# Mutations in a minibinder against a RES domain-containing protein

The target is a RES domain-containing protein.

Target sequence: MIELPHFASAAYRVHDPKWAFMPTSGDGAGDHGGRLNRVGVPALYLSLDEATAVAEYKQLSALMPPGLIVSYEVDVASVIDFRAGYSGAWDPLWQELYCDWRRMWFNERVEPPTWLLGDMALEVGARGILFPSQARPEGINLVLFTEALDSQDSLRVFDPRGQLPRDPSSWT

Starting binder sequence: DDDDFDYENLTIFYSVHNRDGGYYVKILYSPISDPGNIVKTEEIPVESFKEAKEIVDEIQEELEKLR

Co-folded model of the target and the binder:
């Protein structure tokens, strides 16, 4: 049986500053799908340190402004903890975690098998999944299923003086 | 300001934070080819997010001139 421990930590995500006004939203991944969330399931992808968040961010154009690192305070009642990687205690489906989900979904029109991992996480009541980063081998990522959070959980942006942009016009 | 870094292969990331009653922009430099490898960090006092963005945009322009 997979344990569902409580998890609390600082976490980080790099945003395009133009779109950083809703930093706790999982809607982008919900609209398009992500590694561990099917279309229609909001999810927020975070990293447990800044270097990992930087490694996970892809800058699509040299003309884009520098990426903005947003800091979060995460305190959630239960997560699936995959930080140690695959072992015989896990469902074999977890061996598919690092499949090329973007190619499968966007190019081949096949639902990635990792979406079943996200479904299983939600079915067992997990708020998210901790997993090793491919982009930085020593790094850890956390996906949060933002609609699964309830009164036992908190997800807050660490922005004590309201420093982050409030809408897209803040960046023009 | 006399740096050994190969600035023509670097990109930057930033955050704005409040510490000791003042605002700071923290700027992380990483190689374009290895973005998780933070090779330089700067912290510069600022009075606002707007000032932080102006500084960061200026640094980005300087880096682009080297490419």
């Amino acid at each position: 049986m997979i344990e569902l421990p409580h998890f609390a930590s600082a976490a980080y995500r790099v945003h395009d500053p133009k779109w950083a006004f809703m930093p706790t939203s999982g809607d982008g991944a919900g609209d398009h799908g992500g590694r561990l969330n099917r279309v229609g399931v909001p999810a927020l992808y975070l990293s447990l340190d800044e270097a990992t968040a930087v490694a996970e961010y892809k800058q699509l154009s040299a003309l884009m402004p520098p990426g903005l690192i947003v800091s979060y305070e995460v305190d959630v009642a239960s997560v699936i903890d995959f930080r140690a990687g695959y072992s015989g205690a896990w469902d074999p489906l977890w061996q598919e975690l690092y499949c090329d989900w973007r190619r499968m979904w966007f190019n081949e029109r096949v639902e990635p098998p990792t979406w079943l991992l996200g479904d299983m996480a939600l079915e067992v009541g997990a708020r998210g999944i901790l997993f090793p980063s491919q982009a930085r081998p020593e790094g850890i990522n956390l996906v949060l299923f933002t609609e699964a959070l309830d009164s036992q959980d908190s997800l807050r942006v660490f922005d004590p003086r309201g420093q982050l942009p409030r809408d897209p016009s803040s960046w023009t | 300001d006399d740096d050994d870094f190969d600035y023509e292969n670097l990109t930057i990331f930033y955050s704005v934070h409040n510490r000791d009653g003042g605002y700071y922009v923290k700027i992380l430099y990483s190689p374009i080819s290895d973005p998780g490898n933070i090779v330089k960090t700067e912290e510069i006092p600022v009075e606002s997010f707007k000032e932080a963005k102006e500084i960061v945009d200026e640094i980005q322009e300087e880096l682009e001139k080297l490419r």

All structures and all effects on binding described here come from computational prediction, and none has been measured.

## The pairing strand and a nearby loop

Candidate 1 carries Y14A. Tyr14, in the binder's first strand, lies against target Pro66, Gly67 and Leu68, and its backbone hydrogen-bonds to the backbone of target Gly67 and Ile69. The modelled interaction gets weaker, and the starting design remains the baseline. The mutant has no reliable predicted placement on the target. Alanine can make the same backbone bonds, so the likely loss is the ring's packing, perhaps together with tyrosine's greater preference for strands.

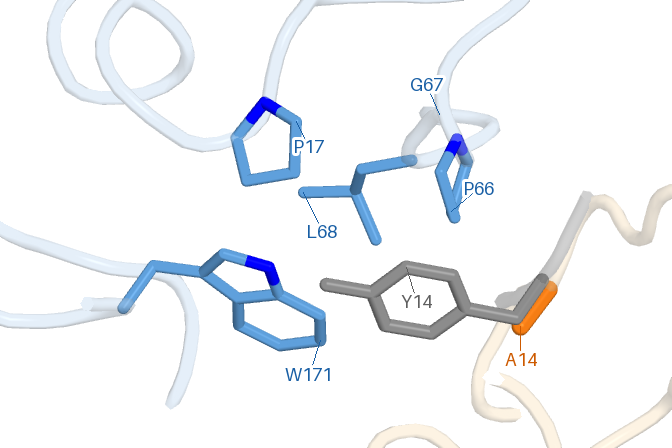
Y14A beside target Pro66, Gly67 and Leu68, with the old side chain in gray, the new one in orange and target residues in blue. These views use one predicted model apiece and draw its polar contacts as dashes; a bond that most other predictions lack is treated as absent in the text.

Candidate 2 introduces I38M in a binder loop, where isoleucine contacts target Ala51 and Val54. The mutation is predicted to be tolerated, with no clear gain, and is not kept. Methionine retains only the contact with target Val54, which suggests that this small nonpolar patch accepts more than one hydrophobic shape.

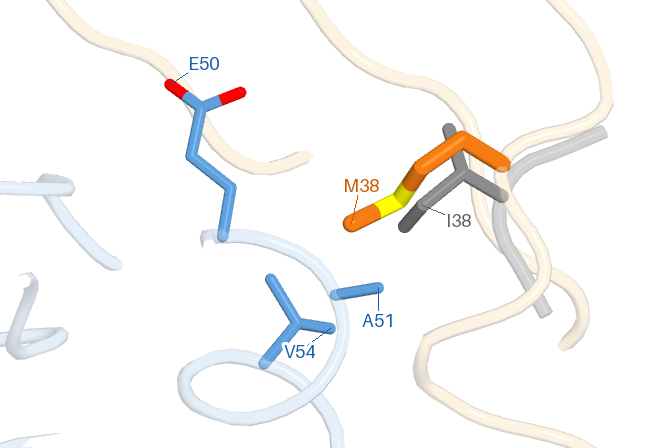
I38M with target Glu50, Ala51 and Val54.

Candidate 3 makes the mutation H17F in the binder's first strand, replacing a histidine that has no persistent contact with the target. It outperforms the baseline in silico and takes its place. The new ring only grazes target Phe158. A nonpolar side chain may suit that aromatic neighbour, but so light a contact does not fully explain the gain.

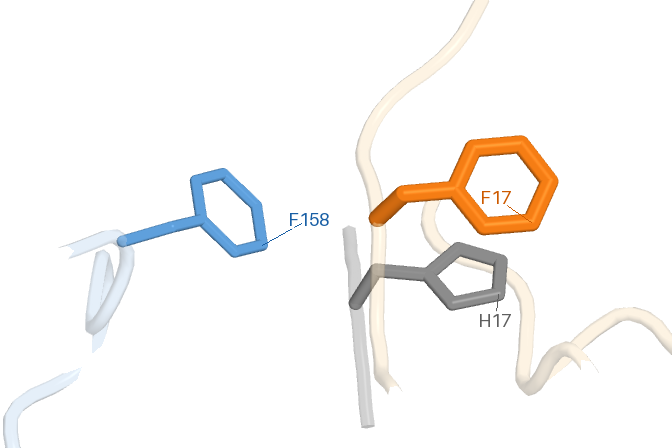
H17F near target Phe158.

Candidate 4 combines F13M, I32V and R67Q. Binder Phe13, in the first strand, sits among target Val14, Val54, Tyr57, Gln59, Gly67 and Ile69. The binder's loop residues Ile32 and Arg67 both touch target Ala62, and the arginine also hydrogen-bonds to its backbone. The set is predicted to be damaging and is discarded. The complex is too uncertain for new contacts to be read. Removal of the well-surrounded ring is a plausible cause, although the three effects cannot be separated.

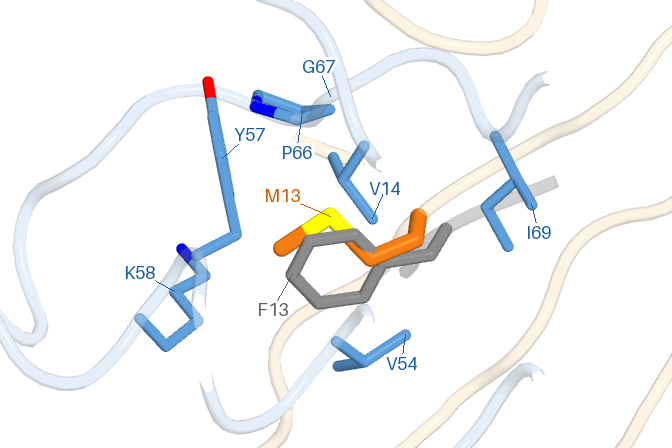
F13M among target Val14, Val54, Tyr57, Gly67 and Ile69.

## The helix and the binder loop

Candidate 5 places Q60L in the binder's helix, where glutamine rests against target Pro66 and hydrogen-bonds to the backbone of target Ala62. The modelled interaction gets much weaker, so glutamine stays. No dependable binding arrangement emerges. Leucine could still offer a nonpolar surface to the proline, but its side chain cannot hydrogen-bond, which may matter beside the exposed backbone of a target loop.

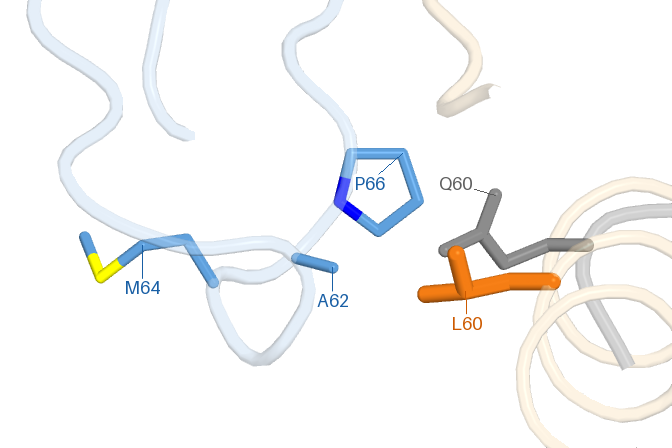
Q60L facing target Ala62, Met64 and Pro66.

Candidate 6 carries G36Y. This binder loop glycine makes only glancing contact with target Ala51, Val54, Ala55 and Arg136. The candidate underperforms in silico by a wide margin and is dropped. Its position on the target is uncertain. There may be no room for a ring so close to the target helix, or the loop may need a backbone conformation that glycine adopts most easily.

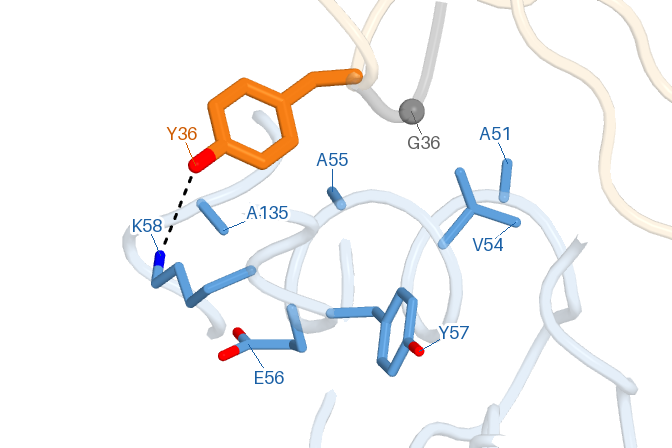
G36Y next to target Ala51, Val54 and Ala55.

Candidate 7 introduces E64R in the binder's helix, at a glutamate that touches target Leu63. The mutation is predicted to be advantageous and joins H17F in the baseline. Arginine keeps that contact and hydrogen-bonds to the backbone of target Ala62, Leu63 and Met64, while binder Gln60 and Arg67 lose their bonds to target Ala62. The gain probably arises because arginine can donate hydrogen bonds to backbone carbonyls, whereas a carboxylate cannot and tends to be repelled by them.

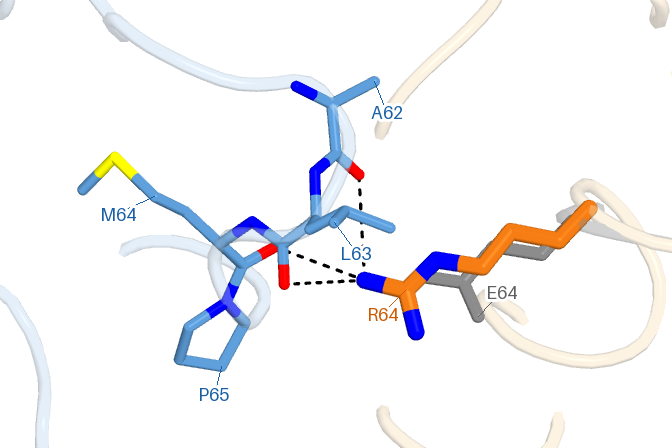
E64R alongside target Ala62, Leu63, Met64 and Pro65.

## The face of the binder's sheet

Candidate 8 combines S15I, Y23Q and D57Y. In the binder's first strand, Ser15 hydrogen-bonds to target Glu50 and touches target Ile69. In its second strand, Tyr23 lies against target Pro160 and Arg161, and in its helix, Asp57 brushes target Pro66. The modelled interaction gets weaker, and none of the mutations is retained. Binder Ile15 still meets target Ile69 but lacks the hydrogen bond, binder Gln23 trades the ring's contacts for a bond to target Gln163, and binder Tyr57 covers target Pro65 and Pro66. Elsewhere, binder Pro35 gains contact with target Val54, while binder Asn18 and Phe49 lose target Phe158 and Leu164, respectively. The new packing apparently fails to repay the losses, though no single mutation can be blamed.

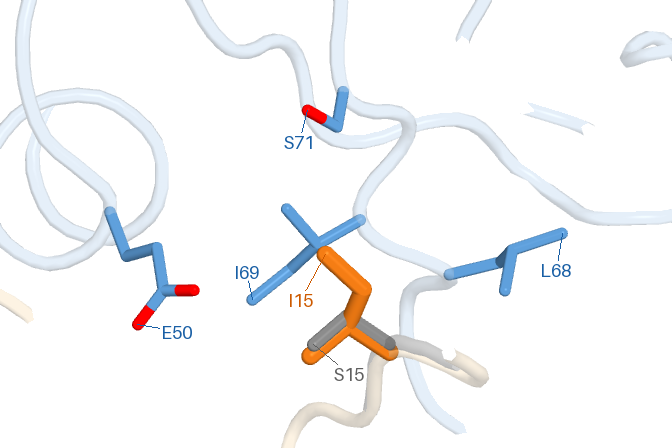
S15I with target Glu50, Leu68, Ile69 and Ser71.

Candidate 9 carries F13L alone. In the baseline, this binder ring is surrounded by target Val14, Val54, Tyr57, Gly67 and Ile69. The mutation is predicted to be severely damaging, and phenylalanine is kept. With leucine, the binder has no well-defined position on the target. Hydrophobicity alone therefore seems insufficient, and the pocket probably needs the size and flat shape of the ring, in line with the result for candidate 4.

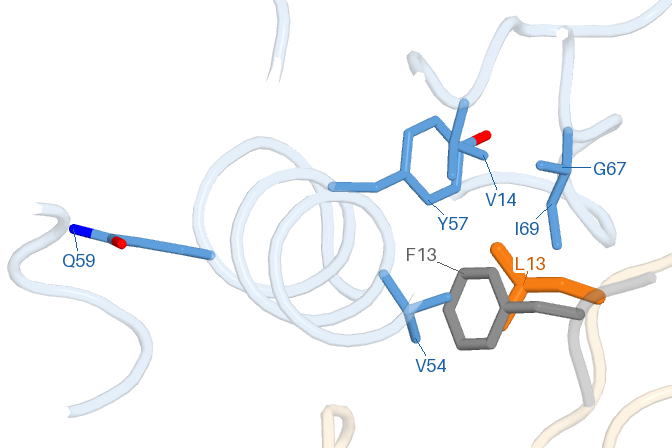
F13L amid target Val14, Val54, Tyr57, Gly67 and Ile69.

Candidate 10 makes the mutation S30M in the binder's second strand, where serine lies just within reach of target Val54. The modelled interaction becomes far weaker, leaving the baseline unchanged. The predicted complex is too unreliable to show what methionine touches. One possibility is that the longer side chain crowds target Val54, a residue that binder Phe13 also contacts.

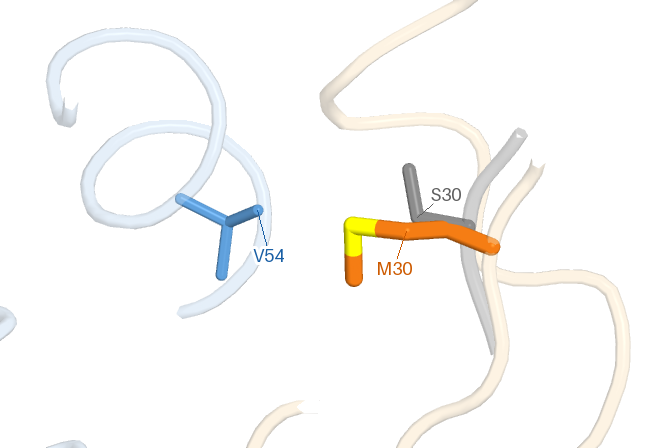
S30M near target Val54.

## Around target Pro66

Candidate 11 introduces Q60K. In the current baseline, this glutamine in the binder's helix leans on target Pro66. The candidate greatly underperforms in silico and is set aside. Lysine nevertheless keeps the proline contact and adds a hydrogen bond to the backbone of target Met64, so the contacts do not explain the result. Taken with Q60L, it suggests a preference for a side chain that is polar but uncharged, perhaps because a positive charge is costly to bury beside binder Arg64.

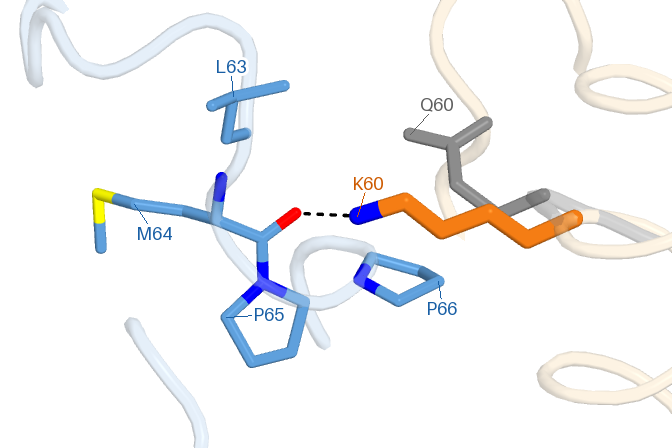
Q60K beside target Leu63, Met64, Pro65 and Pro66.

Candidate 12 carries V56A, one turn earlier in the binder's helix, where valine also touches target Pro66. The modelled interaction gets stronger, and this candidate becomes the baseline. Alanine contacts the same proline, so no new partner accounts for the gain. The smaller side chain may let the helix settle more comfortably, and alanine also favors helical structure more than the β-branched valine does.

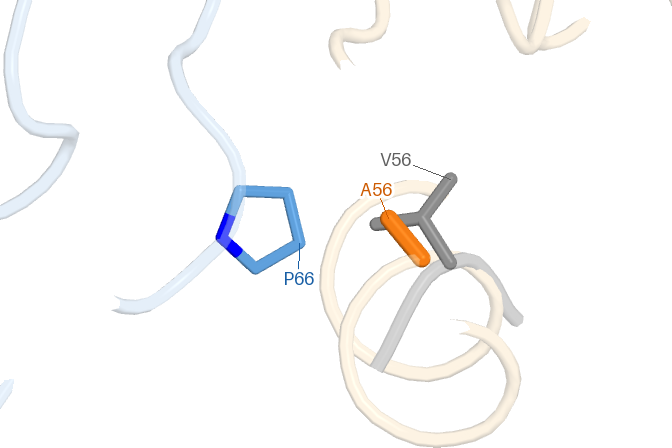
V56A opposite target Pro66.

Candidate 13 makes the mutation I12V in the binder's first strand, shortening another side chain that meets target Pro66. It performs about as well as the baseline in silico and is not carried forward. Valine preserves the contact, suggesting that isoleucine's extra carbon contributes little.

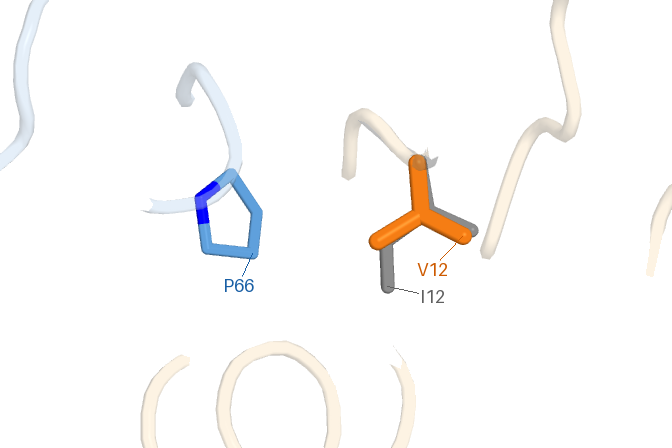
I12V next to target Pro66.

## The pairing strand and its flanks

Candidate 14 combines F13A, Y14W and R64D. Binder Phe13 contacts target Val14, Val54, Tyr57, Leu60, Gly67 and Ile69. Binder Tyr14 touches target Pro17, Pro66, Gly67 and Leu68 while pairing with the target backbone, and binder Arg64 hydrogen-bonds to the backbone of target Ala62. Together the mutations are predicted to be highly damaging, and the baseline stands.

Binder Ala13 reaches only target Val54 and Ile69, and binder Asp64 has no lasting contact, whereas binder Trp14 preserves the backbone pairing and most of the packing. Binder Thr11 and Pro35 pick up target Lys58, but binder Ser15, Asn18 and Tyr23 lose their interactions with target Glu50, Phe158 and Pro160, respectively. An underfilled pocket and a carboxylate near backbone carbonyls are both plausible causes, given candidates 9 and 7. The effect of tryptophan alone remains unknown.

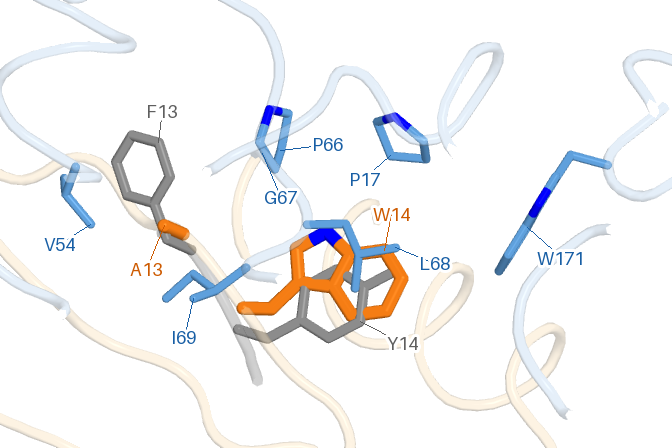
Y14W and F13A with target Pro17, Val54, Pro66, Leu68 and Ile69.

Candidate 15 introduces I38Q at the binder loop isoleucine that rests on target Ala51 and Val54. The modelled interaction gets much weaker, and the mutation is rejected. Glutamine makes only faint contact with target Ala51. Since methionine is tolerated here, the likely problem is a polar amide facing a nonpolar patch.

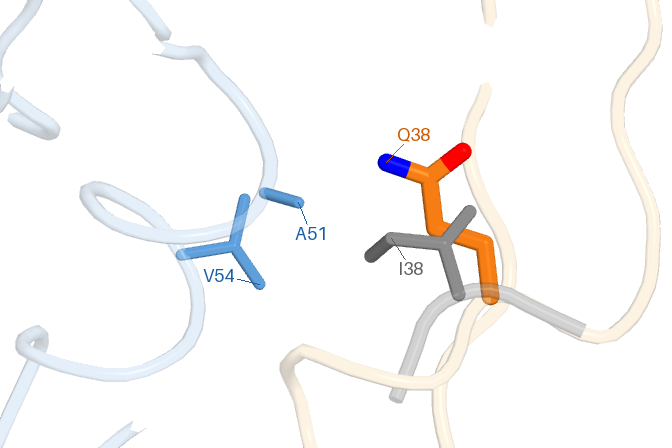
I38Q facing target Ala51 and Val54.

Candidate 16 combines T11L, K26R and R64M. Thr11 in the binder's first strand skims target Leu60, Lys26 in its second strand forms a salt bridge with target Glu50, and Arg64 in its helix bonds to the backbone of target Ala62. This candidate outperforms the baseline in silico, and all three mutations are kept.

Binder Leu11 nestles against target Leu60 and Met64, binder Arg26 maintains the salt bridge, and binder Met64 lightly touches target Ala62 and Leu63. Binder Ile12 gains a backbone-to-backbone hydrogen bond with target Gly67, binder Ile32 reaches target Ser61, and binder Arg67 again bonds to the backbone of target Ala62. In exchange, binder Phe13, Tyr14 and Ile38 lose contact with target Tyr57, Pro17 and Val54, respectively. Added hydrophobic packing and longer strand pairing may explain the gain, but no mutation can be credited individually. Arginine at binder position 64 is evidently dispensable in this combination.

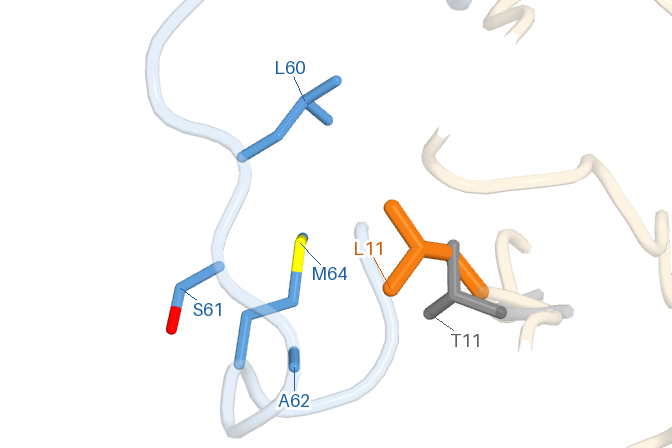
T11L beside target Leu60, Ser61, Ala62 and Met64.

## The whole interface

Candidate 16 is the best design overall, differing from the start by T11L, H17F, K26R, V56A and E64M. It far outperforms the starting design in silico, and its interface is predicted with confidence.

Final binder sequence: DDDDFDYENLLIFYSVFNRDGGYYVRILYSPISDPGNIVKTEEIPVESFKEAKEIADEIQEELMKLR

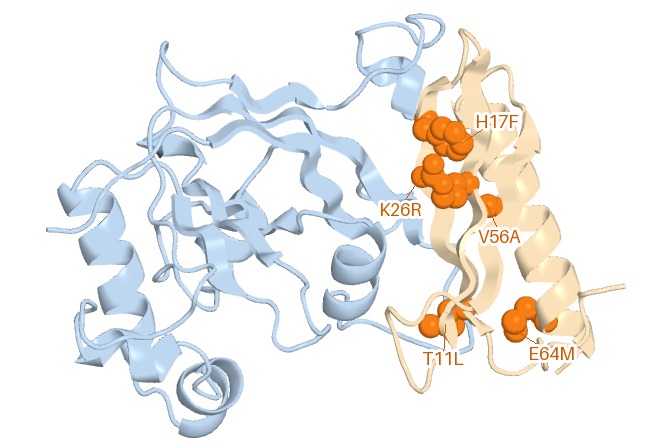
The final complex, with the target in pale blue, the binder in pale orange and the side chains that differ from the start as orange spheres.

The predictions favor a binder strand that pairs with the backbone of target Gly67 and Ile69 and carries two adjacent aromatic residues. Binder Phe13 fills the pocket lined by target Val14, Val54 and Ile69, while binder Tyr14 covers target Pro66 and Leu68. Around this core, the favored binder residues are phenylalanine at 17, a hydrophobic side chain at 38, a small alanine at 56 and a neutral, polar glutamine at 60, with either isoleucine or valine at 12. The best design also offers Leu11 to the target's Leu60 and Met64, and Ser15 and Arg26 to the target's Glu50, although their separate contributions are untested.

On the binder, the predictions argue against removing the ring at 13 or 14, placing leucine or lysine at 60, putting a polar amide at 38, or adding bulk at Ser30 or Gly36. At binder position 64, which faces the backbone of the target loop, the favored designs carry arginine or methionine, and an acidic side chain appears best avoided.